The target is an M10 family metallopeptidase C-terminal domain-containing protein from Pseudomonas.

Target sequence: LRGGGGADVFVYDKASDSTVANADLITDFVSGRDRIDLTGLSQDTRTQLRLVHAYTGRAGDTVVRFNAYSNRYFVAIDLTGDGQTDFLLKSTRVIRPQDISGLTTSRYASG

Starting antibody Fv, numbered sequentially along each chain: VH: EVQLVESGGGLIQPGGSLRLSCAASGLNIGKFDFSWVRQAPGKGLEWVSVLGDNGNAYYAGSVKGRFTISRDNSKNTLYLQMNSLRAEDTAVYYCARHNVFKRLYVWGQGTTVTVSS VL: DIQMTQSPSSLSASVGDRVTITCRASQSIGSYLNWYQQKPGKAPKLLIYAASRLQSGVPSRFSGSGSGTDFTLTISSLQPEDFATYYCQQTYGNLTTTFGPGTKVDIK

Structure prediction before any mutation:
Amino acid sequence: LRGGGGADVFVYDKASDSTVANADLITDFVSGRDRIDLTGLSQDTRTQLRLVHAYTGRAGDTVVRFNAYSNRYFVAIDLTGDGQTDFLLKSTRVIRPQDISGLTTSRYASG
Amino acid sequence: EVQLVESGGGLIQPGGSLRLSCAASGLNIGKFDFSWVRQAPGKGLEWVSVLGDNGNAYYAGSVKGRFTISRDNSKNTLYLQMNSLRAEDTAVYYCARHNVFKRLYVWGQGTTVTVSS
Amino acid sequence: DIQMTQSPSSLSASVGDRVTITCRASQSIGSYLNWYQQKPGKAPKLLIYAASRLQSGVPSRFSGSGSGTDFTLTISSLQPEDFATYYCQQTYGNLTTTFGPGTKVDIK
């Protein structure tokens, strides 16, 4: 996916839009400028997406982290609550939780 | 259904070379991180190497410089090229898929390598 | 490299026993520790991730605890299918991972 000089919004409406088997890779994301919009995904799946450090077994658990093996930042979501990833998005550049629309965040690191 | 099937093991003399294959079905090998993990007879598990989905390779110190992990996406197959084999390389070799959290989630059944004179 | 040790190396136990296995890392690894079960002739199976999180489909009699350098796997009431070898694995190293030497749990 391309970026530009202006802010871009990467929209995901369905779980099938970026799966574990065929995860999208965003190569030009700019944290603080660009956004990932998951509001459609949340609505389609009827699942409130919430930021967690690790899956808890509840539907909507969302992890935003870095994988050093592949040098990839990722957004992973357990949409069904079985501890398995159902939606996976990758980026070559940092994604921060505040860049994501449709994600209920808390201050896990500060709490 | 995801399956990993290792092959290419056998009996080899010290100093010899052998290439292991791990054929994947039910997934695209280029989309995941994979490791080789070995187990010497009667011993525990030893991580050998990982290949990231971006093509970066990393090795345990005991095999670095002698082993090379690679893949061929058109054949959906992971490889481990093993050179300068030693008796301590004798083991069952498993290939296994990582998830993004580095957990080894899907394993093959292994292929046996025996290095002896 | 991060060295992993496990204790005991083997144990014998009866069905219904509480079994405790320990794993120690040579440096602090936070909670970046997994536990695997391996039965003879089979590939390993993930039981516990992130030190204490139960993998889907794993019976609740399995639990993990600890952080930093000392970790424990507990089986609250041993069942016949739990006789196996158990390995810890650190995933703290960015580019490397290591397993503990294993703990064999035998019947009786």

Every structure and binding outcome here is a computed prediction, and none comes from an experiment.

## Step 1: Heavy 52 and 58

True or false: heavy Gly52→Ser with heavy Tyr58→Val weakens predicted binding. True, it becomes far weaker, so the starting antibody remains the working design, on which each step builds.

Both positions lie in CDR-H2, where Gly52 grazes target Tyr69 and Tyr58 rests against it. The variant has no reliable placement on the target. Serine may crowd a tight spot, and valine gives up an aromatic surface, but their effects cannot be separated.

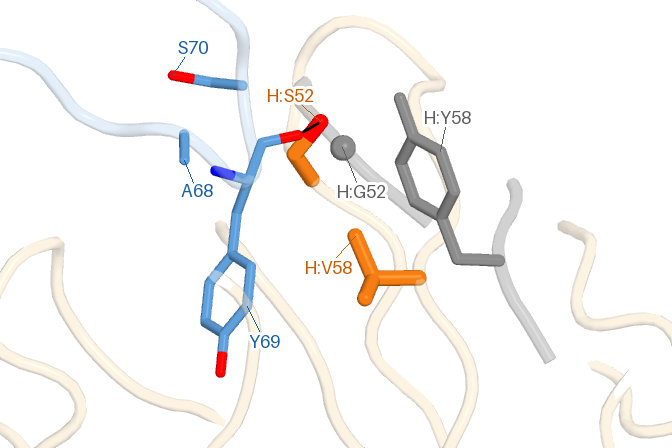
Heavy Gly52→Ser and Tyr58→Val near target Ala68, Tyr69 and Ser70, with old side chains gray, new ones orange and target residues blue. Only one of the repeated predictions is pictured each time, with dashes for its possible hydrogen bonds; the discussion ignores those that don't recur across predictions.

## Step 2: Heavy 53 and light 96

After heavy Asp53→Pro and light Thr96→Asn, is the antibody a worse predicted binder than the working design? Yes, far worse, and both substitutions are dropped.

Asp53 in CDR-H2 forms salt bridges with target Arg72 and Lys90, while Thr96 in CDR-L3 only brushes target Tyr69. The model cannot place the variant with confidence. Proline removes the charge and constrains the backbone, making it the likelier cause.

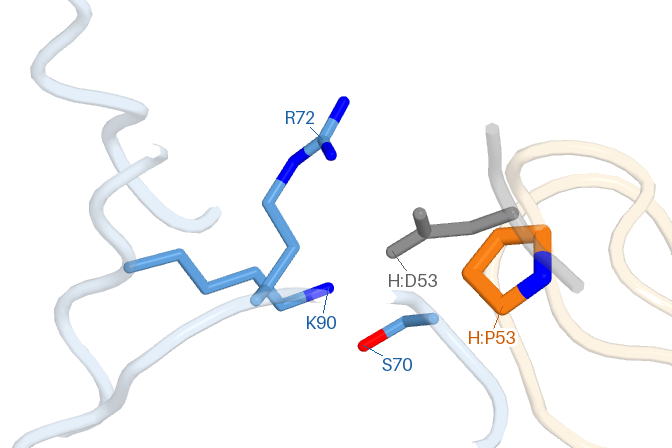
Heavy Asp53→Pro beside target Ser70, Arg72 and Lys90.

## Step 3: Light 32

If light Tyr32→Glu were made, would predicted binding suffer? No, it would improve, and Glu32 joins the working design.

The tyrosine in CDR-L1 makes no lasting contact with the target. Glutamate forms a salt bridge with Arg65 on a target strand. The gain probably comes from giving that positive side chain a negative partner without sacrificing an existing contact at this position.

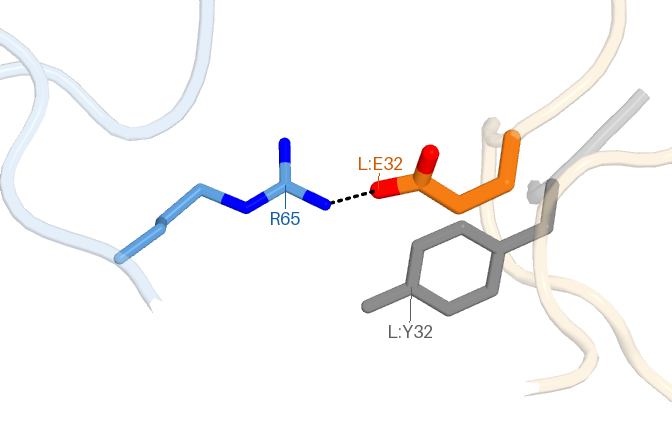
Light Tyr32→Glu beside target Arg65.

## Step 4: Light 96

In the model, does light Thr96→Val tighten or loosen the complex? Neither; predicted binding is about the same, and the working design keeps threonine.

Valine has much the same shape but a methyl in place of the hydroxyl. Threonine's faint contact with target Tyr69 disappears and nothing replaces it, suggesting that the hydroxyl contributes little.

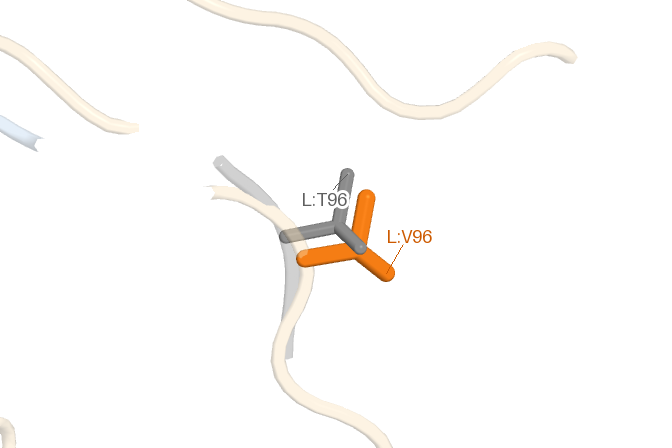
Light Thr96→Val, with no target residue close enough to be drawn.

## Step 5: Heavy 33 and light 53

Is heavy Asp33→Ala with light Arg53→Lys likely to strengthen binding? No, predicted binding is far weaker, and neither is kept.

Asp33 in CDR-H1 hydrogen-bonds to target Asn67 and lies against Tyr69. Arg53 in CDR-L2 touches target Thr56 and bonds to its backbone. No dependable complex emerges for the variant. Alanine cannot make the side-chain bond to Asn67, whereas lysine at least preserves arginine's charge, so suspicion falls mainly on the heavy substitution.

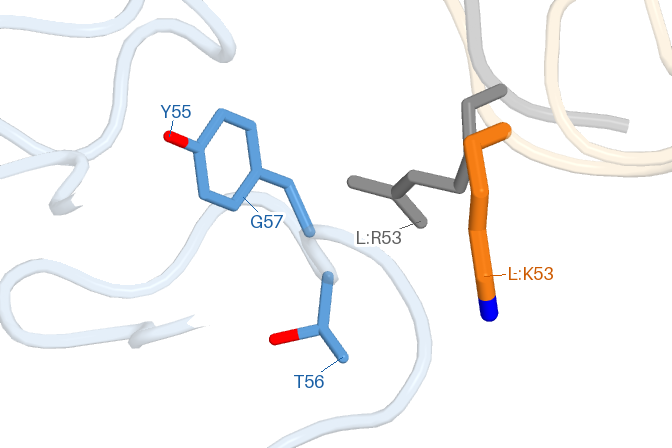
Light Arg53→Lys near target Tyr55, Thr56 and Gly57.

## Step 6: Heavy 58

Is predicted binding lost with heavy Tyr58→Asp? Yes, it declines, and tyrosine stays.

The ring lies against target Tyr69, but aspartate makes no steady contact. Elsewhere, heavy Lys31 loses a hydrogen bond to target Asn22, and heavy Phe101 picks up contact with target Ala76. A short, charged side chain seems a poor substitute for a flat ring beside the target's tyrosine.

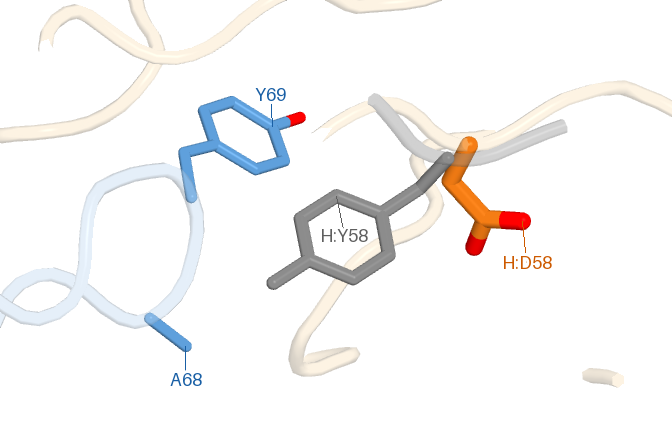
Heavy Tyr58→Asp near target Ala68 and Tyr69.

## Step 7: Heavy 54, 100 and 103, light 96

True or false: heavy Asn54→His, Val100→Thr and Arg103→Gln, with light Thr96→Tyr, make a weaker predicted binder. True, a far weaker one, and the set is discarded.

His54 keeps asparagine's backbone bond and contact with target Ser70, and also reaches Asn71 and Arg72. In CDR-H3, Val100 sits against target Phe74 and Leu88; threonine keeps Phe74 but trades Leu88 for a hydrogen bond to Thr85. Gln103 loses arginine's slight touch on target Gly83, and light Tyr96 still only skims Tyr69.

Heavy Asp53 also loses its salt bridge to target Arg72, heavy Lys31 its bond to Asn22, and light Leu95 its contact with Ala68. These losses may outweigh the new contacts, though no single substitution can be blamed.

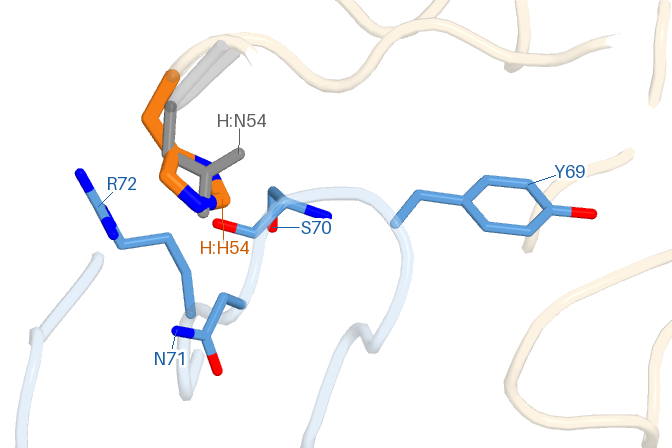
Heavy Asn54→His near target Tyr69, Ser70, Asn71 and Arg72.

## Step 8: Heavy 33 and 54

Does the antibody bind worse in the model after heavy Asp33→Thr and Asn54→Gly? Yes, far worse, so the working design stands.

Thr33 still meets target Tyr69 but lacks the bond to Asn67. Gly54 gives up the bond to target Ser70, merely skirting it and Arg72. Heavy Asp53 loses its bridge to Arg72, heavy Tyr58 leaves Tyr69, and light Leu95 leaves Ala68. New backbone hydrogen bonds, from heavy Val100 to target Asn67 and light Thr96 to Tyr69, apparently cannot compensate.

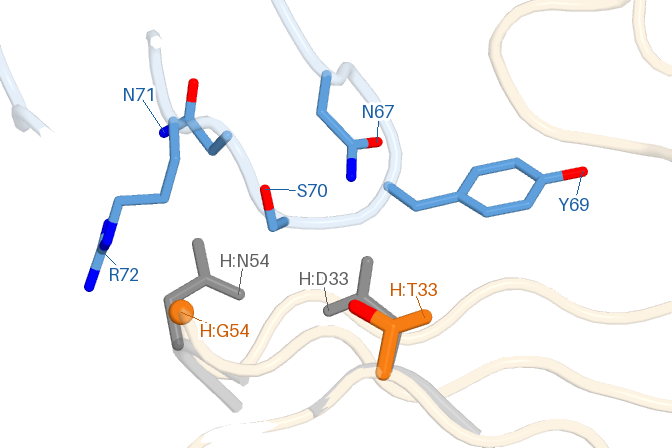
Heavy Asn54→Gly and Asp33→Thr near target Asn67, Tyr69, Ser70 and Arg72.

## Step 9: Heavy 52 and 100, light 53 and 56

Would predicted binding suffer with heavy Gly52→Arg and Val100→Ala plus light Arg53→Ile and Ser56→Gly? Yes, severely, and none is carried forward.

The variant's position on the target is uncertain. Arginine adds bulk where glycine lies close to target Tyr69 and Ser70, and alanine offers less surface to Phe74 and Leu88. In CDR-L2, isoleucine cannot reproduce arginine's bond to target Thr56, while Ser56 has only a marginal contact with Gln84 to lose. Several of these changes could contribute.

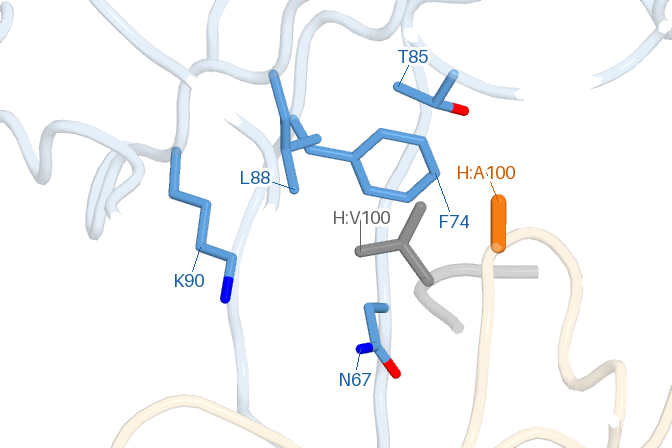
Heavy Val100→Ala, overlaid on the earlier design's pose, near target Phe74, Thr85 and Leu88.

## Step 10: Heavy 52

Does heavy Gly52→Lys tighten or loosen the modelled complex? It loosens it greatly, and glycine stays.

This substitution alone leaves the model without a trustworthy binding arrangement. Glycine hardly touches target Tyr69 and Ser70, so its value probably lies in taking up little room or in permitting a backbone shape that other residues resist.

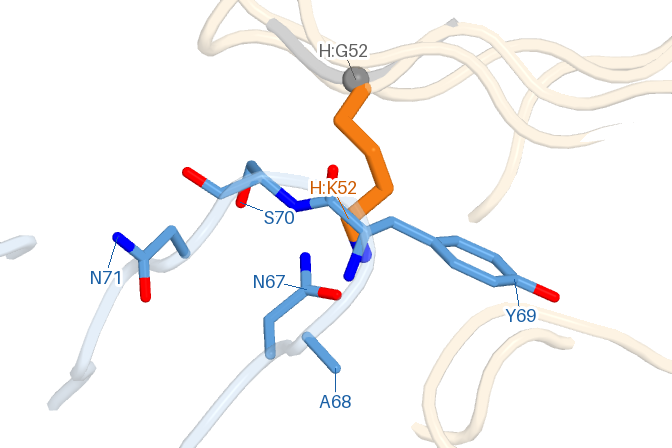
Heavy Gly52→Lys, overlaid on the earlier design's pose, near target Ala68, Tyr69 and Ser70.

## Step 11: Heavy 53

Is heavy Asp53→Ala likely to strengthen binding? No, it is predicted to weaken it sharply, and aspartate is retained.

Alanine removes the carboxylate that pairs with target Arg72 and Lys90, and the antibody can no longer be placed reliably. With no proline and no second substitution to confuse matters, this points to the salt bridges as an anchor of the interface.

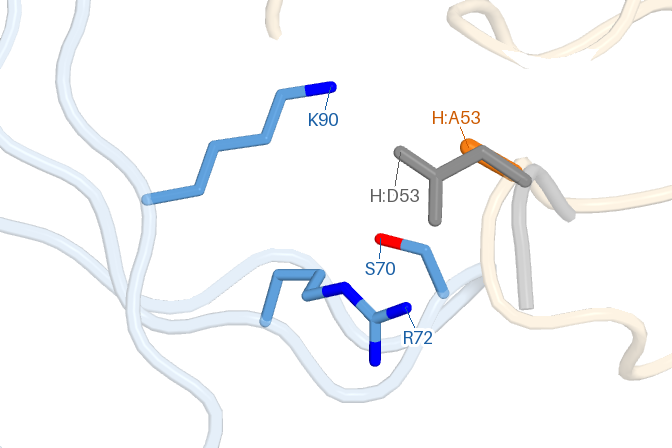
Heavy Asp53→Ala, overlaid on the earlier design's pose, near target Ser70, Arg72 and Lys90.

## Step 12: Heavy 33, 101 and 105, light 94

Is predicted binding lost with heavy Asp33→Thr, Phe101→Ile and Tyr105→Lys plus light Asn94→Gly? Yes, it falls steeply, and all are set aside.

Each original residue has a target partner. Asp33 engages Asn67 and Tyr69; Phe101 in CDR-H3 nestles against Tyr55, Val63 and Phe74; Tyr105 hydrogen-bonds to Gln84; and Asn94 in CDR-L3 touches Ala68. With so much disturbed and no convincing complex to inspect, the cause remains unassigned.

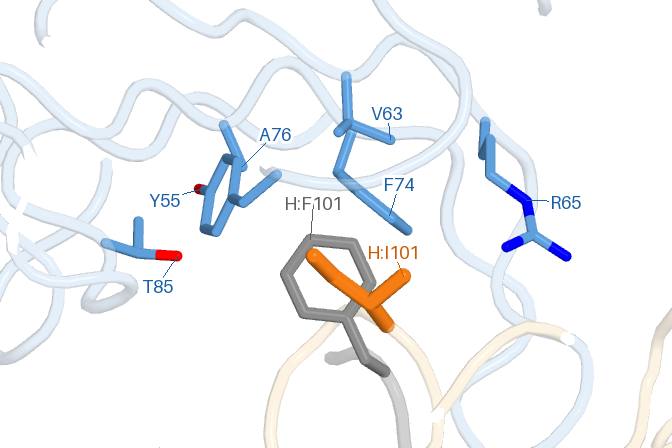
Heavy Phe101→Ile near target Tyr55, Val63 and Phe74.

## Step 13: Heavy 58 and light 53

True or false: heavy Tyr58→His with light Arg53→Ser weakens predicted binding. False, it becomes stronger, and both enter the working design.

Histidine keeps a ring against target Tyr69 and adds a hydrogen bond to its backbone, whereas aspartate held no steady contact in step 6. Light Ser53 gives up arginine's bond and contact with target Thr56 and only brushes Tyr55. Heavy Asp53 also settles against target Arg72. The new bond is a plausible source of the gain, but neither substitution is tested alone.

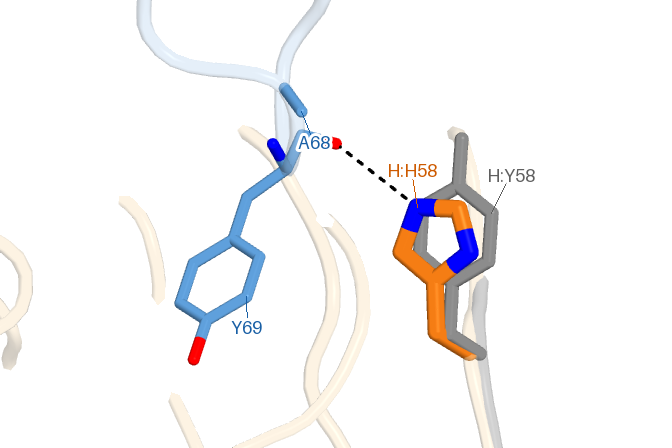
Heavy Tyr58→His near target Ala68 and Tyr69.

## Step 14: Heavy 31, 104 and 105, light 94

Is the antibody a worse predicted binder after heavy Lys31→Gln, Leu104→Ile and Tyr105→Asp plus light Asn94→Pro? No, it is a better one, and the whole set is carried forward.

Gln31 in CDR-H1 keeps the backbone bond to target Lys90 but loses lysine's bond to Asn22. In this working design, heavy positions 104 and 105 have no steady target contact before or after. Light Pro94 only grazes target Ala68 and Tyr69, where asparagine rested on Ala68. Heavy Arg103 gains a bond to the backbone of target Gly83.

These contacts do not clearly explain the improvement. Less positive charge facing a site rich in arginine and lysine may help, as may altered loop shapes.

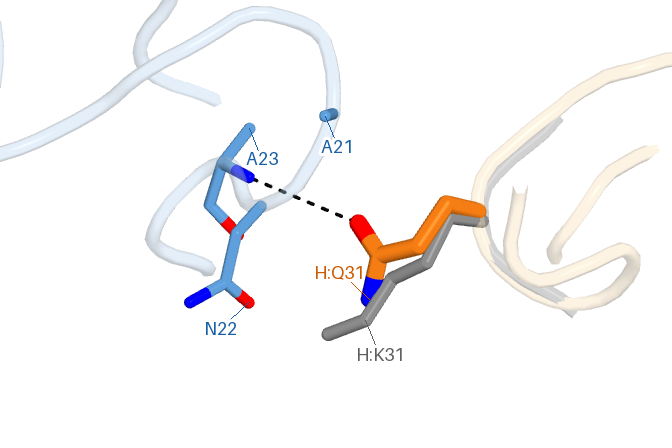
Heavy Lys31→Gln near target Ala21, Asn22 and Ala23.

## Step 15: Heavy 52

If heavy Gly52→Arg were made alone, would predicted binding suffer? Yes, greatly, and the working design is unchanged.

As with lysine, no credible complex results. Arginine probably finds no room beside target Tyr69 and Ser70, and its charge may also be unwelcome near Arg72. This substitution could by itself account for the outcome of step 9.

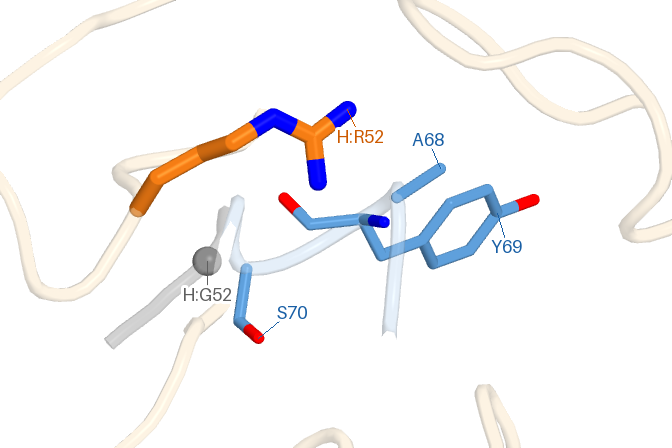
Heavy Gly52→Arg near target Ala68, Tyr69 and Ser70.

## Step 16: Heavy 50 and 101

In the model, do heavy Val50→Ile and Phe101→Ile tighten or loosen the complex? They loosen it greatly, and neither is kept.

Ile50 in CDR-H2 touches target Tyr69 as valine does, but heavy Asp33 and His98 lose their contact with that ring. Ile101 retains target Tyr55 while losing Val63 and Phe74. Light Tyr49 also leaves target Gly83, although light Ser53 gains a bond to the Tyr55 backbone. Isoleucine may be too bulky at 50, too small to replace the ring at 101, or both.

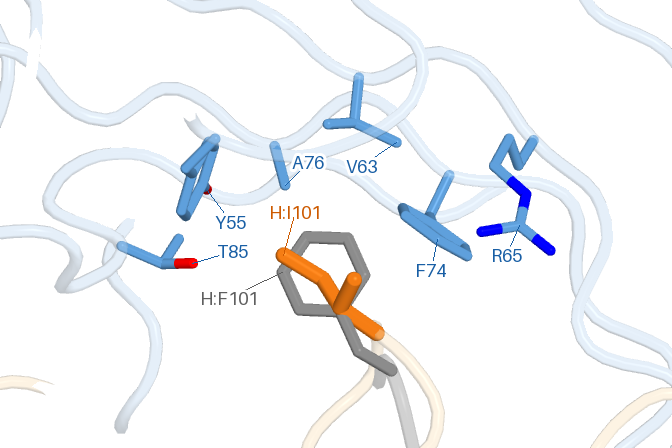
Heavy Phe101→Ile near target Tyr55, Val63, Phe74 and Ala76.

## Step 17: Heavy 52, 53 and 101, light 53

Are heavy Gly52→Ile, Asp53→Ser and Phe101→Met, with light Ser53→Leu, likely to strengthen binding? No, predicted binding is far weaker, and the set is dropped.

The model finds no dependable placement. Isoleucine fills glycine's spot beside target Tyr69 and Ser70, and serine cannot form salt bridges with Arg72 and Lys90. Steps 10, 11 and 15 suggest that either could suffice. That leaves no separate verdict on methionine in the patch of target Tyr55, Val63 and Phe74, or on leucine where light Ser53 skims Tyr55.

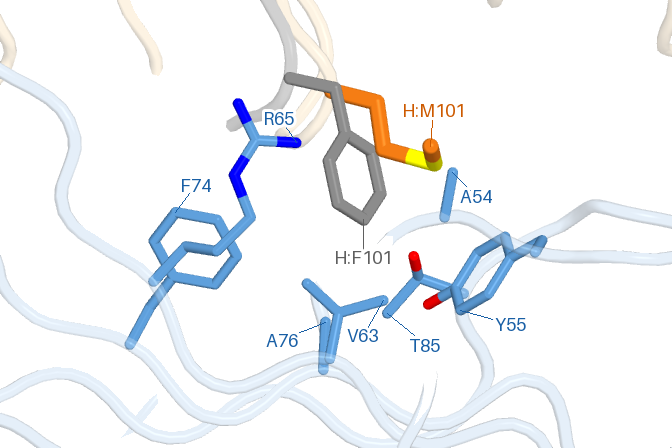
Heavy Phe101→Met, overlaid on the earlier design's pose, near target Tyr55, Val63 and Phe74.

## The resulting design

The best design comes from step 14. It carries heavy Lys31→Gln, Tyr58→His, Leu104→Ile and Tyr105→Asp, with light Tyr32→Glu, Arg53→Ser and Asn94→Pro. It is predicted to bind far better than the starting antibody, and its interface is modelled with confidence.

Final sequence: VH: EVQLVESGGGLIQPGGSLRLSCAASGLNIGQFDFSWVRQAPGKGLEWVSVLGDNGNAHYAGSVKGRFTISRDNSKNTLYLQMNSLRAEDTAVYYCARHNVFKRIDVWGQGTTVTVSS VL: DIQMTQSPSSLSASVGDRVTITCRASQSIGSELNWYQQKPGKAPKLLIYAASSLQSGVPSRFSGSGSGTDFTLTISSLQPEDFATYYCQQTYGPLTTTFGPGTKVDIK

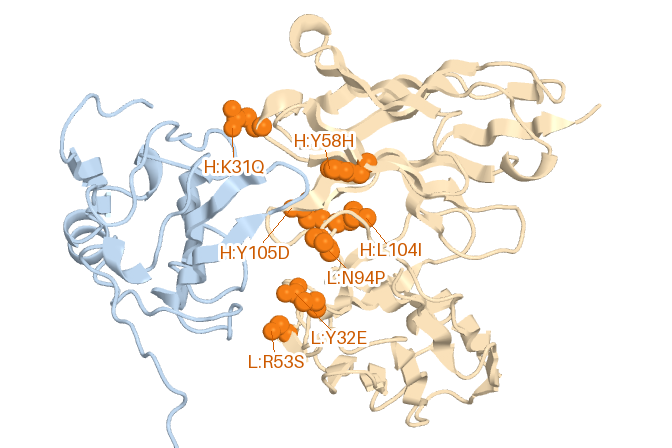
The whole final complex, with the target pale blue, the binder pale orange and side chains that differ from the start as orange spheres.

## What this target wants

The predictions favor acidic partners for the target's positive residues: heavy Asp53 for Arg72 and Lys90, and light Glu32 for Arg65. Both are supported by single substitutions.

They also favor a close fit around target Tyr69, supplied by heavy Asp33, Val50, His98 and Lys102, with Gly52 alongside. Heavy 58 appears to suit a ring, with histidine able to bond to the Tyr69 backbone. Heavy Asp33 and Asn54 add hydrogen bonds to target Asn67 and Ser70.

The nonpolar patch on the target seems to want heavy Val100 against Phe74 and Leu88, and an aromatic Phe101 against Tyr55, Val63 and Phe74. The evidence for heavy 33, 50, 54, 100 and 101 comes only from combined substitutions and is less certain. Light 96 tolerates valine, and the bond from light Arg53 appears dispensable.

The predictions argue most clearly against adding a side chain at heavy 52, removing the charge at heavy 53, or placing aspartate at heavy 58. New contacts elsewhere do not rescue the variants that lose these anchors.